Designing a nanobody against ThiS

This site on the sulfur carrier protein ThiS poses a mixed chemical problem: hydrophobic side chains lie among acidic groups and a lysine, so a binder must cover greasy surface without stranding charges. The structures and binding changes described here are all computed, not measured at the bench.

Target sequence: MIKLNNRECEWQEGLTVQELLKLKTFTYPRIIVYVNDKIISPEDYASTIIEDGDKVKAIHLMAGG

Starting nanobody: QVQLVESGGGLVQAGGSLRLSCAASRRISDFNFVAWFRQAPGKEREFVAKIRNAGGTTTYGDSVKGRFTISRDNAEYLVYLQMDSLKPEDTAVYYCAARERTSSSSRSPYYSYWGQGTQVTVSS

Modelled complex:
């Protein structure tokens, strides 16, 4: 199990940030991803392996008016 | 900055054995874990095996349990994947990957590094 935005989320071996975002349909154009409070750049999503027990935050940045 | 290079792939008959090596440009103990993944044409990447830095604990994918063994070199720069009782469905490109330890990262403490892959082909 991992936490995604402070909620329990299923995990499997080899899960990447990119796969997690795809599974959860996080397709927003301005999203910031943290793993254990460290920011993950979009170019690293496909290569960043998520481990059991990781805390992930995926935050949609609101466009200011 | 970190390089992982796989070797040992090739063509082997069903029932045969092969040993893959992953050479790292840093000590294996500098990573949280080192793992093997594989990808066959038209399929999603699949987890094969992992060896963790802490305690040397090993984990295997269900499709390879009892047939594959992951280990590491006492010199601390190599990780091996011993593949026994090979089947045609084991045919894939095998990739070595490693995740940074939290306290030693030039990029991110959770960034993972990937090798270029080595082809394994098992004929029936």
């Amino acid at each position: 199990m991992i936490k995604l935005n402070n909620r329990e989320c299923e995990w499997q071996e080899g899960l990447t940030v990119q796969e997690l975002l795809k599974l959860k349909t996080f397709t927003y154009p301005r999203i910031i991803v943290y793993v254990n409070d460290k920011i993950i750049s979009p170019e690293d999503y496909a290569s960043t392996i998520i481990e059991d027990g990781d805390k992930v935050k995926a935050i949609h940045l609101m466009a200011g008016g | 900055q970190v390089q992982l290079v796989e070797s040992g792939g090739g063509l082997v008959q069903a029932g045969g054995s092969l040993r893959l090596s992953c050479a790292a440009s840093r000590r294996i103990s500098d990573f949280n874990f080192v793992a093997w993944f594989r990808q066959a044409p038209g399929k999603e990447r699949e987890f094969v095996a992992k060896i963790r830095n802490a305690g040397g604990t090993t984990t295997y994918g269900d499709s390879v349990k009892g047939r594959f063994t992951i280990s590491r070199d006492n010199a601390e720069y190599l990780v091996y994947l011993q593949m026994d009782s090979l089947k045609p469905e084991d045919t894939a490109v095998y990739y070595c990957a490693a995740r940074e330890r939290t306290s030693s990262s030039s990029r991110s403490p959770y960034y993972s590094y990937w090798g270029q892959g080595t082809q394994v082909t098992v004929s029936s």

Numbering is sequential along each chain, not an antibody scheme, and residues belong to the binder unless marked as the target's. At the start, F33 in CDR1, S112 in CDR3 and framework W114 surround target I49. In CDR2, K50 forms salt bridges with target E13 and E51, and R52 also pairs with the latter. Each trial mutates the parent sequence, the best design so far.

Problem: What do P109I and Y110L do in CDR3?

Solution: The prediction is about level, so the parent sequence stays. P109 lay against target K38, and Y110 against target V35, N36 and K38. I109 only grazes target S41, and L110 has no steady partner. New hydrogen bonds from R45 and T59 may compensate.

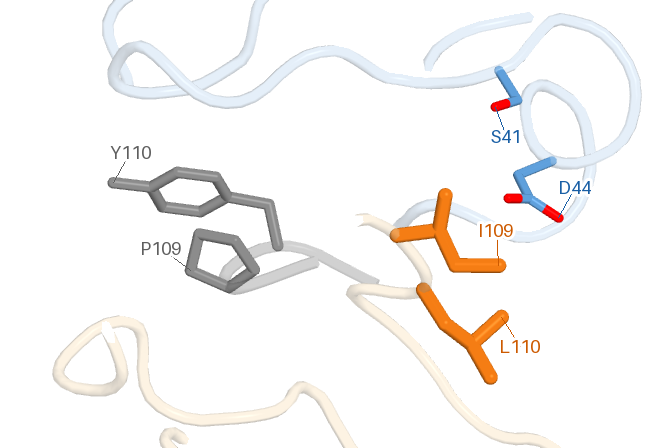
Y110L and P109I near target S41 and D44, with the old binder laid onto the new pose, old side chains gray, new ones orange and target residues blue. Throughout, dashed lines are the polar contacts of just the one model drawn; the text goes by what most predictions agree on, which may be fewer bonds.

Problem: How does R52F in CDR2 fare with Y110R?

Solution: It comes out far behind, with no reliable predicted placement. Phenylalanine cannot keep the salt bridge to target E51, and arginine puts positive charge where tyrosine met target K38. Either could be responsible.

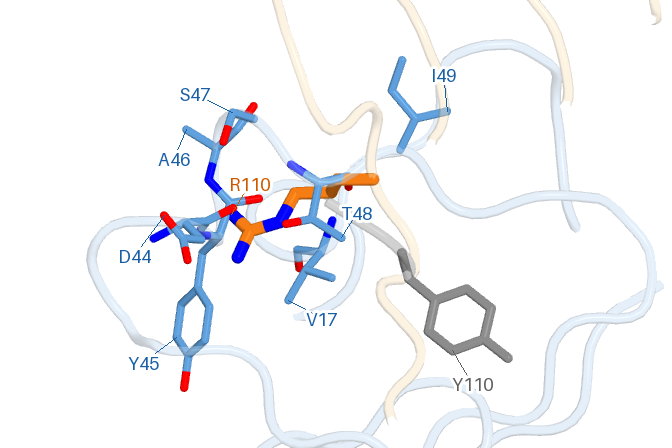
Y110R on the earlier pose, near target D44, S47 and I49.

Problem: What if R52F accompanies R99K in CDR3?

Solution: This is expected to hurt greatly, and the pose is uncertain. R99 bonded to the backbone of target I49 and paired with target D54. Keeping its charge is not enough here, though losing the R52 salt bridge could alone explain that.

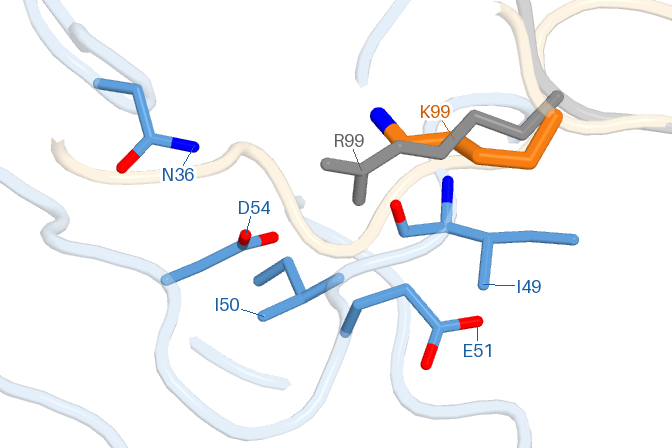
R99K on the earlier pose, near target I49, E51 and D54.

Problem: What follows from R99F and R107N in CDR3?

Solution: The variant falls far behind and cannot be placed confidently. R107 had no steady contact, so suspicion falls on F99, which cannot pair with target D54, but neither mutation is isolated.

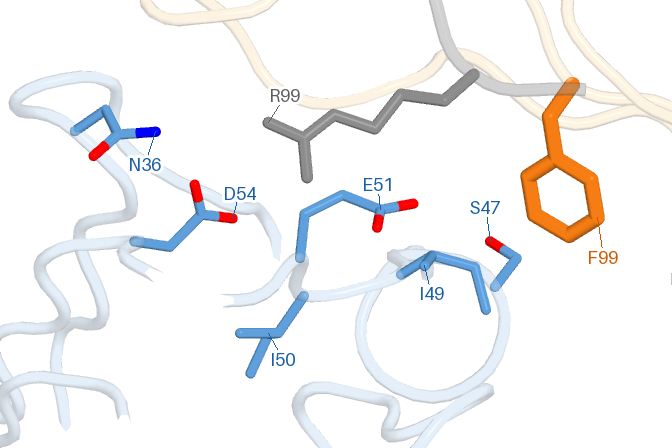
R99F near target I49, E51 and D54.

Problem: Do T59V in CDR2 and S108A in CDR3 matter?

Solution: Together they are expected to hurt badly, leaving no dependable pose. Each removes a hydroxyl, but T59 only brushed target E13, and S108 target I40, so the contacts do not explain the loss.

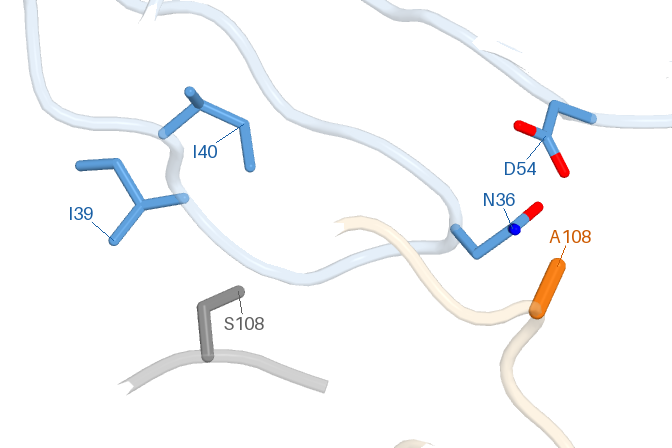
S108A on the earlier pose, near target N36 and I40.

Problem: How do T102V and Y111R in CDR3 compare?

Solution: They come out ahead and enter the parent sequence. V102 rests against target K38, where threonine had no steady contact. R111 turns tyrosine's packing against target D44 into a salt bridge. Both the nonpolar contact and the matched charge plausibly contribute.

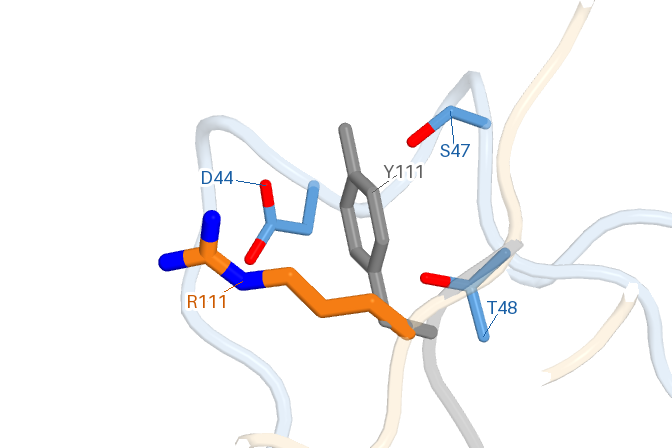
Y111R near target D44, S47 and T48.

Problem: What about R99H with Y110R?

Solution: The pair comes out behind, its placement unresolved. Histidine is shorter and mostly neutral, a poor salt bridge partner for target D54, while R110 removes the ring covering target V35, K38 and I40. Their effects cannot be separated.

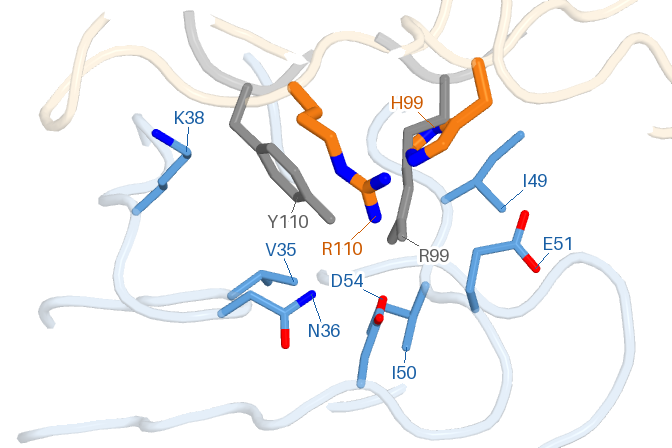
Y110R and R99H near target V35, K38 and D54.

Problem: What happens with T59N and the charge reversal R111D?

Solution: They are expected to hurt. Position 59 still skims target E13, while position 111 switches its salt bridge from target D44 to target K38. Framework R45 loses target E19, Y110 loses target V35 and S112 loses target T48, suggesting a costly shift in fit.

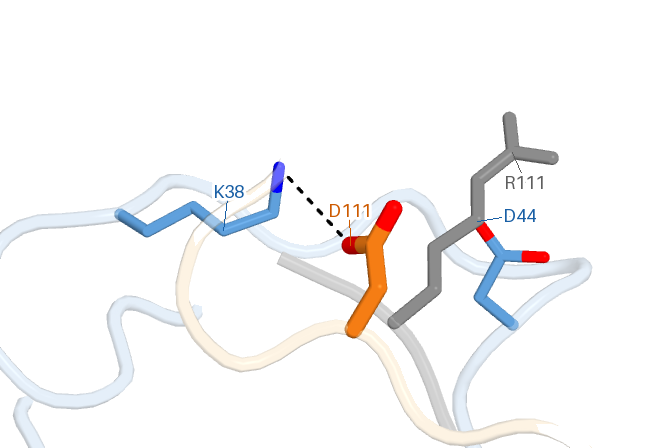
R111D near target K38 and D44.

Problem: How does T59V fare alongside Y110F?

Solution: The prediction hardly moves, and neither is kept. F110 covers target V35, K38 and I40 as tyrosine did, so the ring seems sufficient here. V59 still grazes target E13, hinting that S108A drove the earlier loss, although the parent sequence differs.

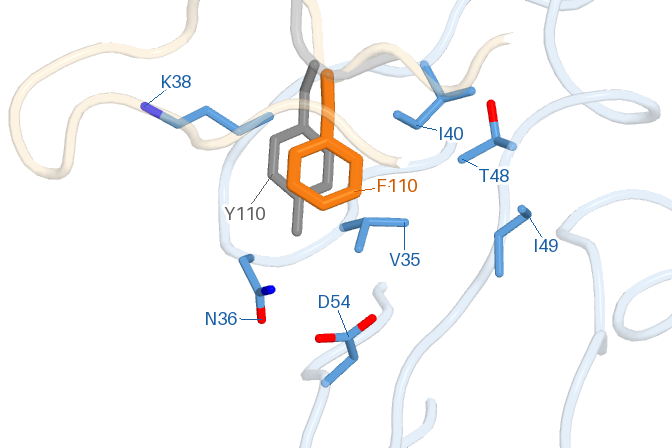
Y110F near target V35, K38 and I40.

Problem: What is the effect of A97V and S112A in CDR3?

Solution: The design slips behind, with no trustworthy pose. A97 lay just within reach of target I49, and S112 hydrogen bonded to that residue's backbone. Added bulk or the missing hydroxyl could disturb this fit.

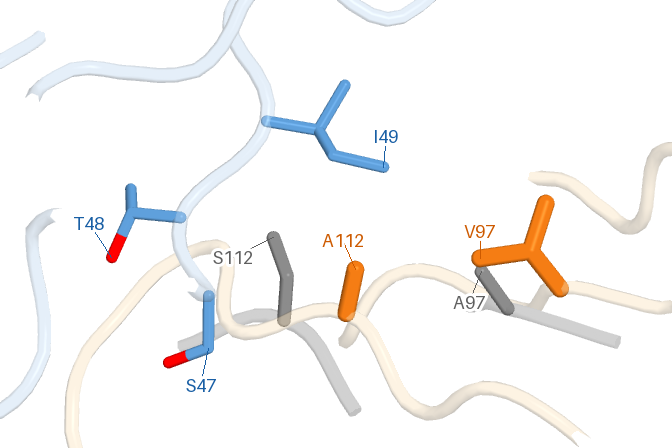
S112A and A97V near target S47, T48 and I49.

Problem: Where do K50Y and V102Q leave the design?

Solution: It lands far behind, with its placement uncertain. Tyrosine cannot replace the positive charge between target E13 and E51, and glutamine puts a polar group where valine met target K38.

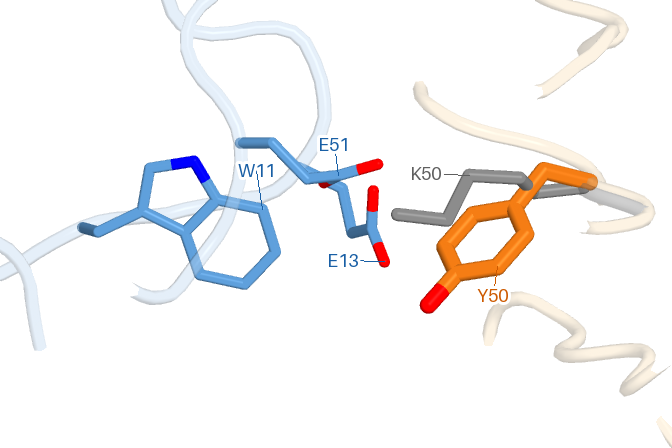
K50Y on the earlier pose, near target W11, E13 and E51.

Problem: And K50Y with S112L?

Solution: This too is expected to hurt greatly and yields no reliable pose. Leucine may crowd target T48 and I49. The shared K50Y suggests that lysine's salt bridges matter, though it is never tested alone.

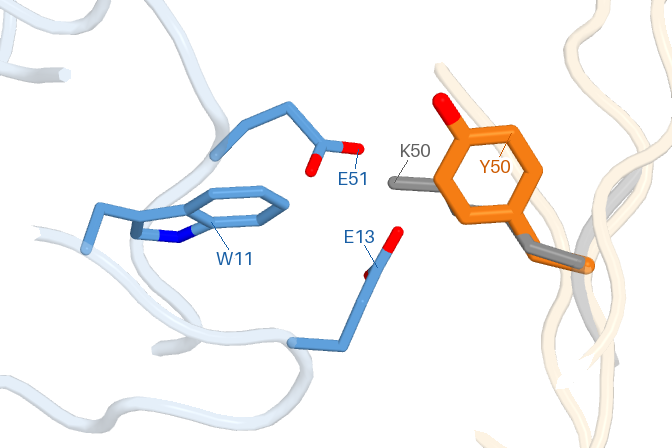
K50Y laid onto the earlier pose beside target W11, E13 and E51.

Problem: What do R99N and R107D bring?

Solution: They come out far ahead and join the parent sequence. N99 keeps the backbone hydrogen bond to target I49 but releases target D54, which now accepts a hydrogen bond from Y110. D107 only grazes target K38, while S108 gains a backbone hydrogen bond with it. A less positive loop may settle better beside that lysine, but neither mutation earns sole credit.

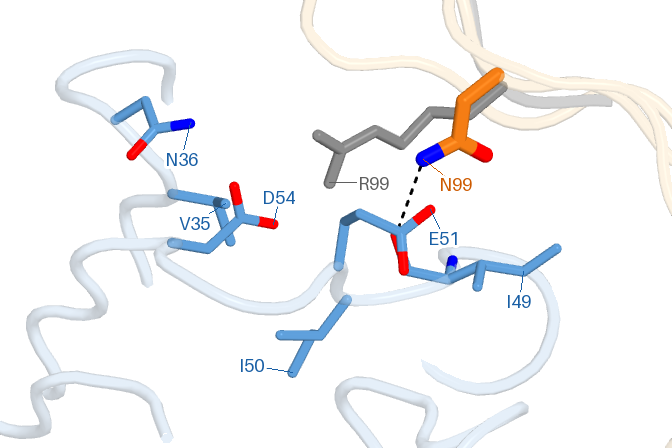
R99N near target I49, E51 and D54.

Problem: How do F33Y in CDR1 and D107G perform?

Solution: They finish far behind in the prediction. Y33 gains a hydrogen bond to target E51 but leaves target I49. K50 loses its bridge to target E51, and N99 trades the backbone of target I49 for that glutamate. The hydroxyl may disrupt this network, or glycine, still skimming target K38, may loosen CDR3.

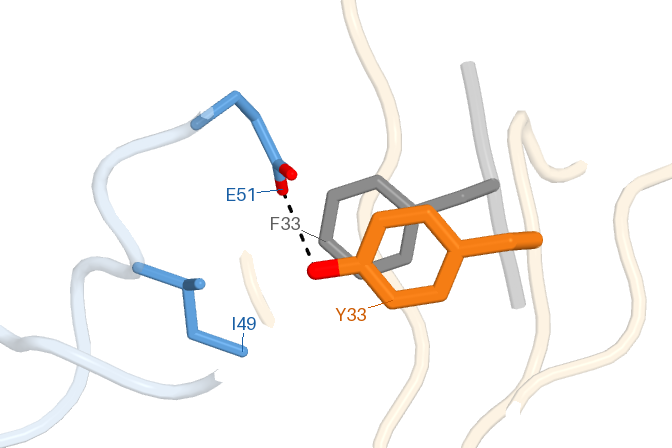
F33Y near target I49 and E51.

Problem: What results from T57S in CDR2 and S108R?

Solution: The pair is expected to help and is carried forward. Position 57 has no steady contact either way, and R108 gives up serine's backbone hydrogen bond with target K38, barely reaching it. R52 regains its salt bridge to target E51, so the benefit may be indirect; the mutated residues' contacts do not explain it.

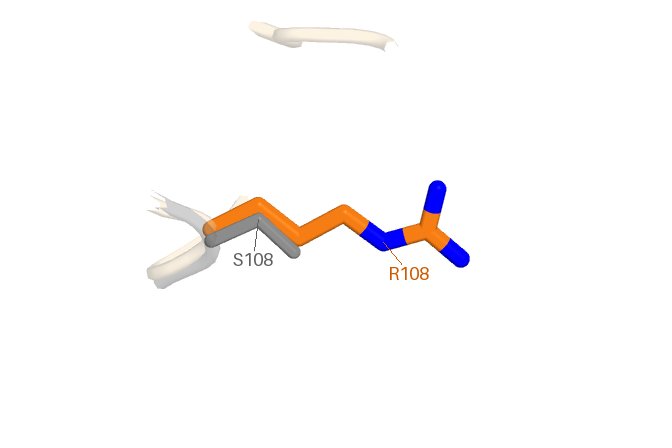
S108R, with no target residue close enough to draw.

Problem: What changes with N99T and S112I?

Solution: The variant drops far behind, without a settled pose. Both original residues hydrogen bonded to the backbone of target I49, and side chains that branch close to the main chain may fit poorly there.

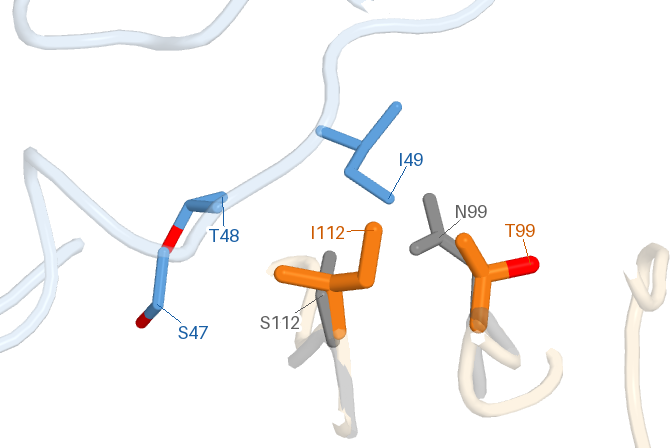
S112I and N99T on the earlier pose, near target S47, T48 and I49.

Problem: How does R52V combine with Y110W?

Solution: A large loss is predicted, and the pose is unclear. Valine cannot pair with target E51. Tryptophan is bulkier than tyrosine and lacks its hydroxyl, probably sacrificing hydrogen bonds to target D54 and the backbone of target I49.

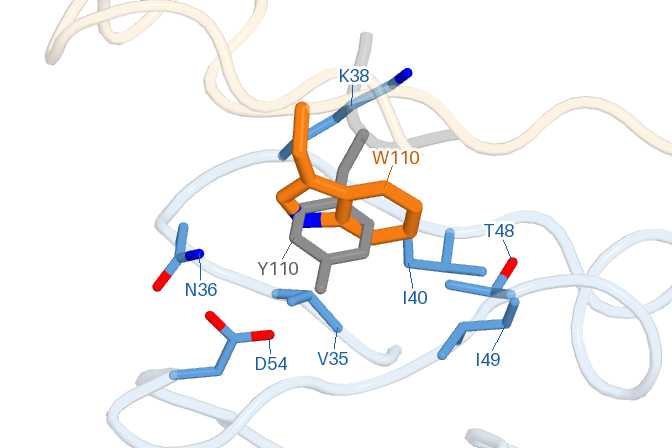
Y110W near target V35, K38, I40 and D54.

Problem: What do A97L and R108L do?

Solution: They come out far behind, with no dependable placement. A97 scarcely met target I49, or R108 target K38, so lost contacts explain little. Crowding at position 97 would fit the A97V trial too, but remains an inference.

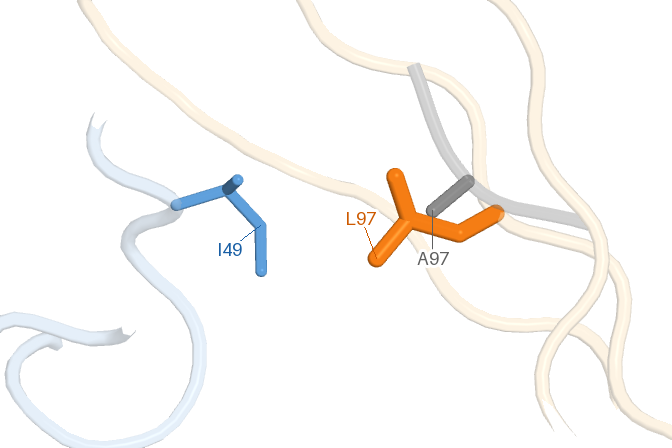
A97L near target I49.

The best design overall carries T57S, R99N, T102V, R107D, S108R and Y111R. It comes out far ahead of the start, with a confidently predicted interface.

Final sequence: QVQLVESGGGLVQAGGSLRLSCAASRRISDFNFVAWFRQAPGKEREFVAKIRNAGGSTTYGDSVKGRFTISRDNAEYLVYLQMDSLKPEDTAVYYCAANERVSSSSDRPYRSYWGQGTQVTVSS

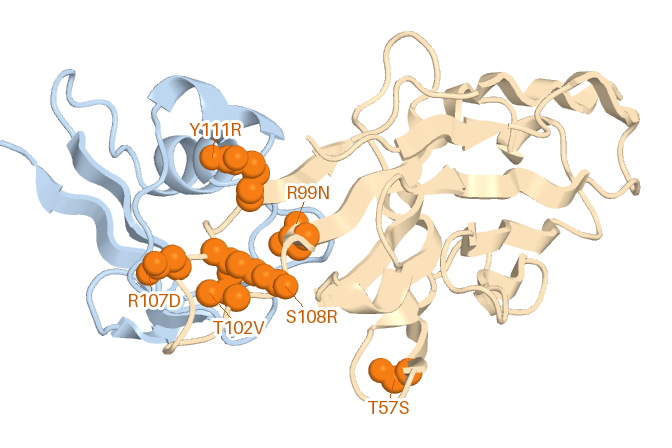
The final complex, with the target pale blue, the binder pale orange and side chains that differ from the start as orange spheres.

The predictions favor a binder that surrounds target I49 with aromatic rings at F33, F37 and W114, and meets its backbone through N99, Y110 and S112. They favor positive K50 and R52 facing the acidic patch of target E13 and E51, with F47 packed alongside. Tyrosine suits position 110, covering target V35, K38 and I40 while bonding to target D54, and V102 adds packing against target K38. R111 is retained, though its salt bridge is not among the final contacts.

Because mutations come in pairs, the cautions are tentative. The predictions favor keeping positions 97 and 112 small, and avoiding uncharged replacements at 50 and 52, a hydroxyl at 33, and arginine or tryptophan at 110.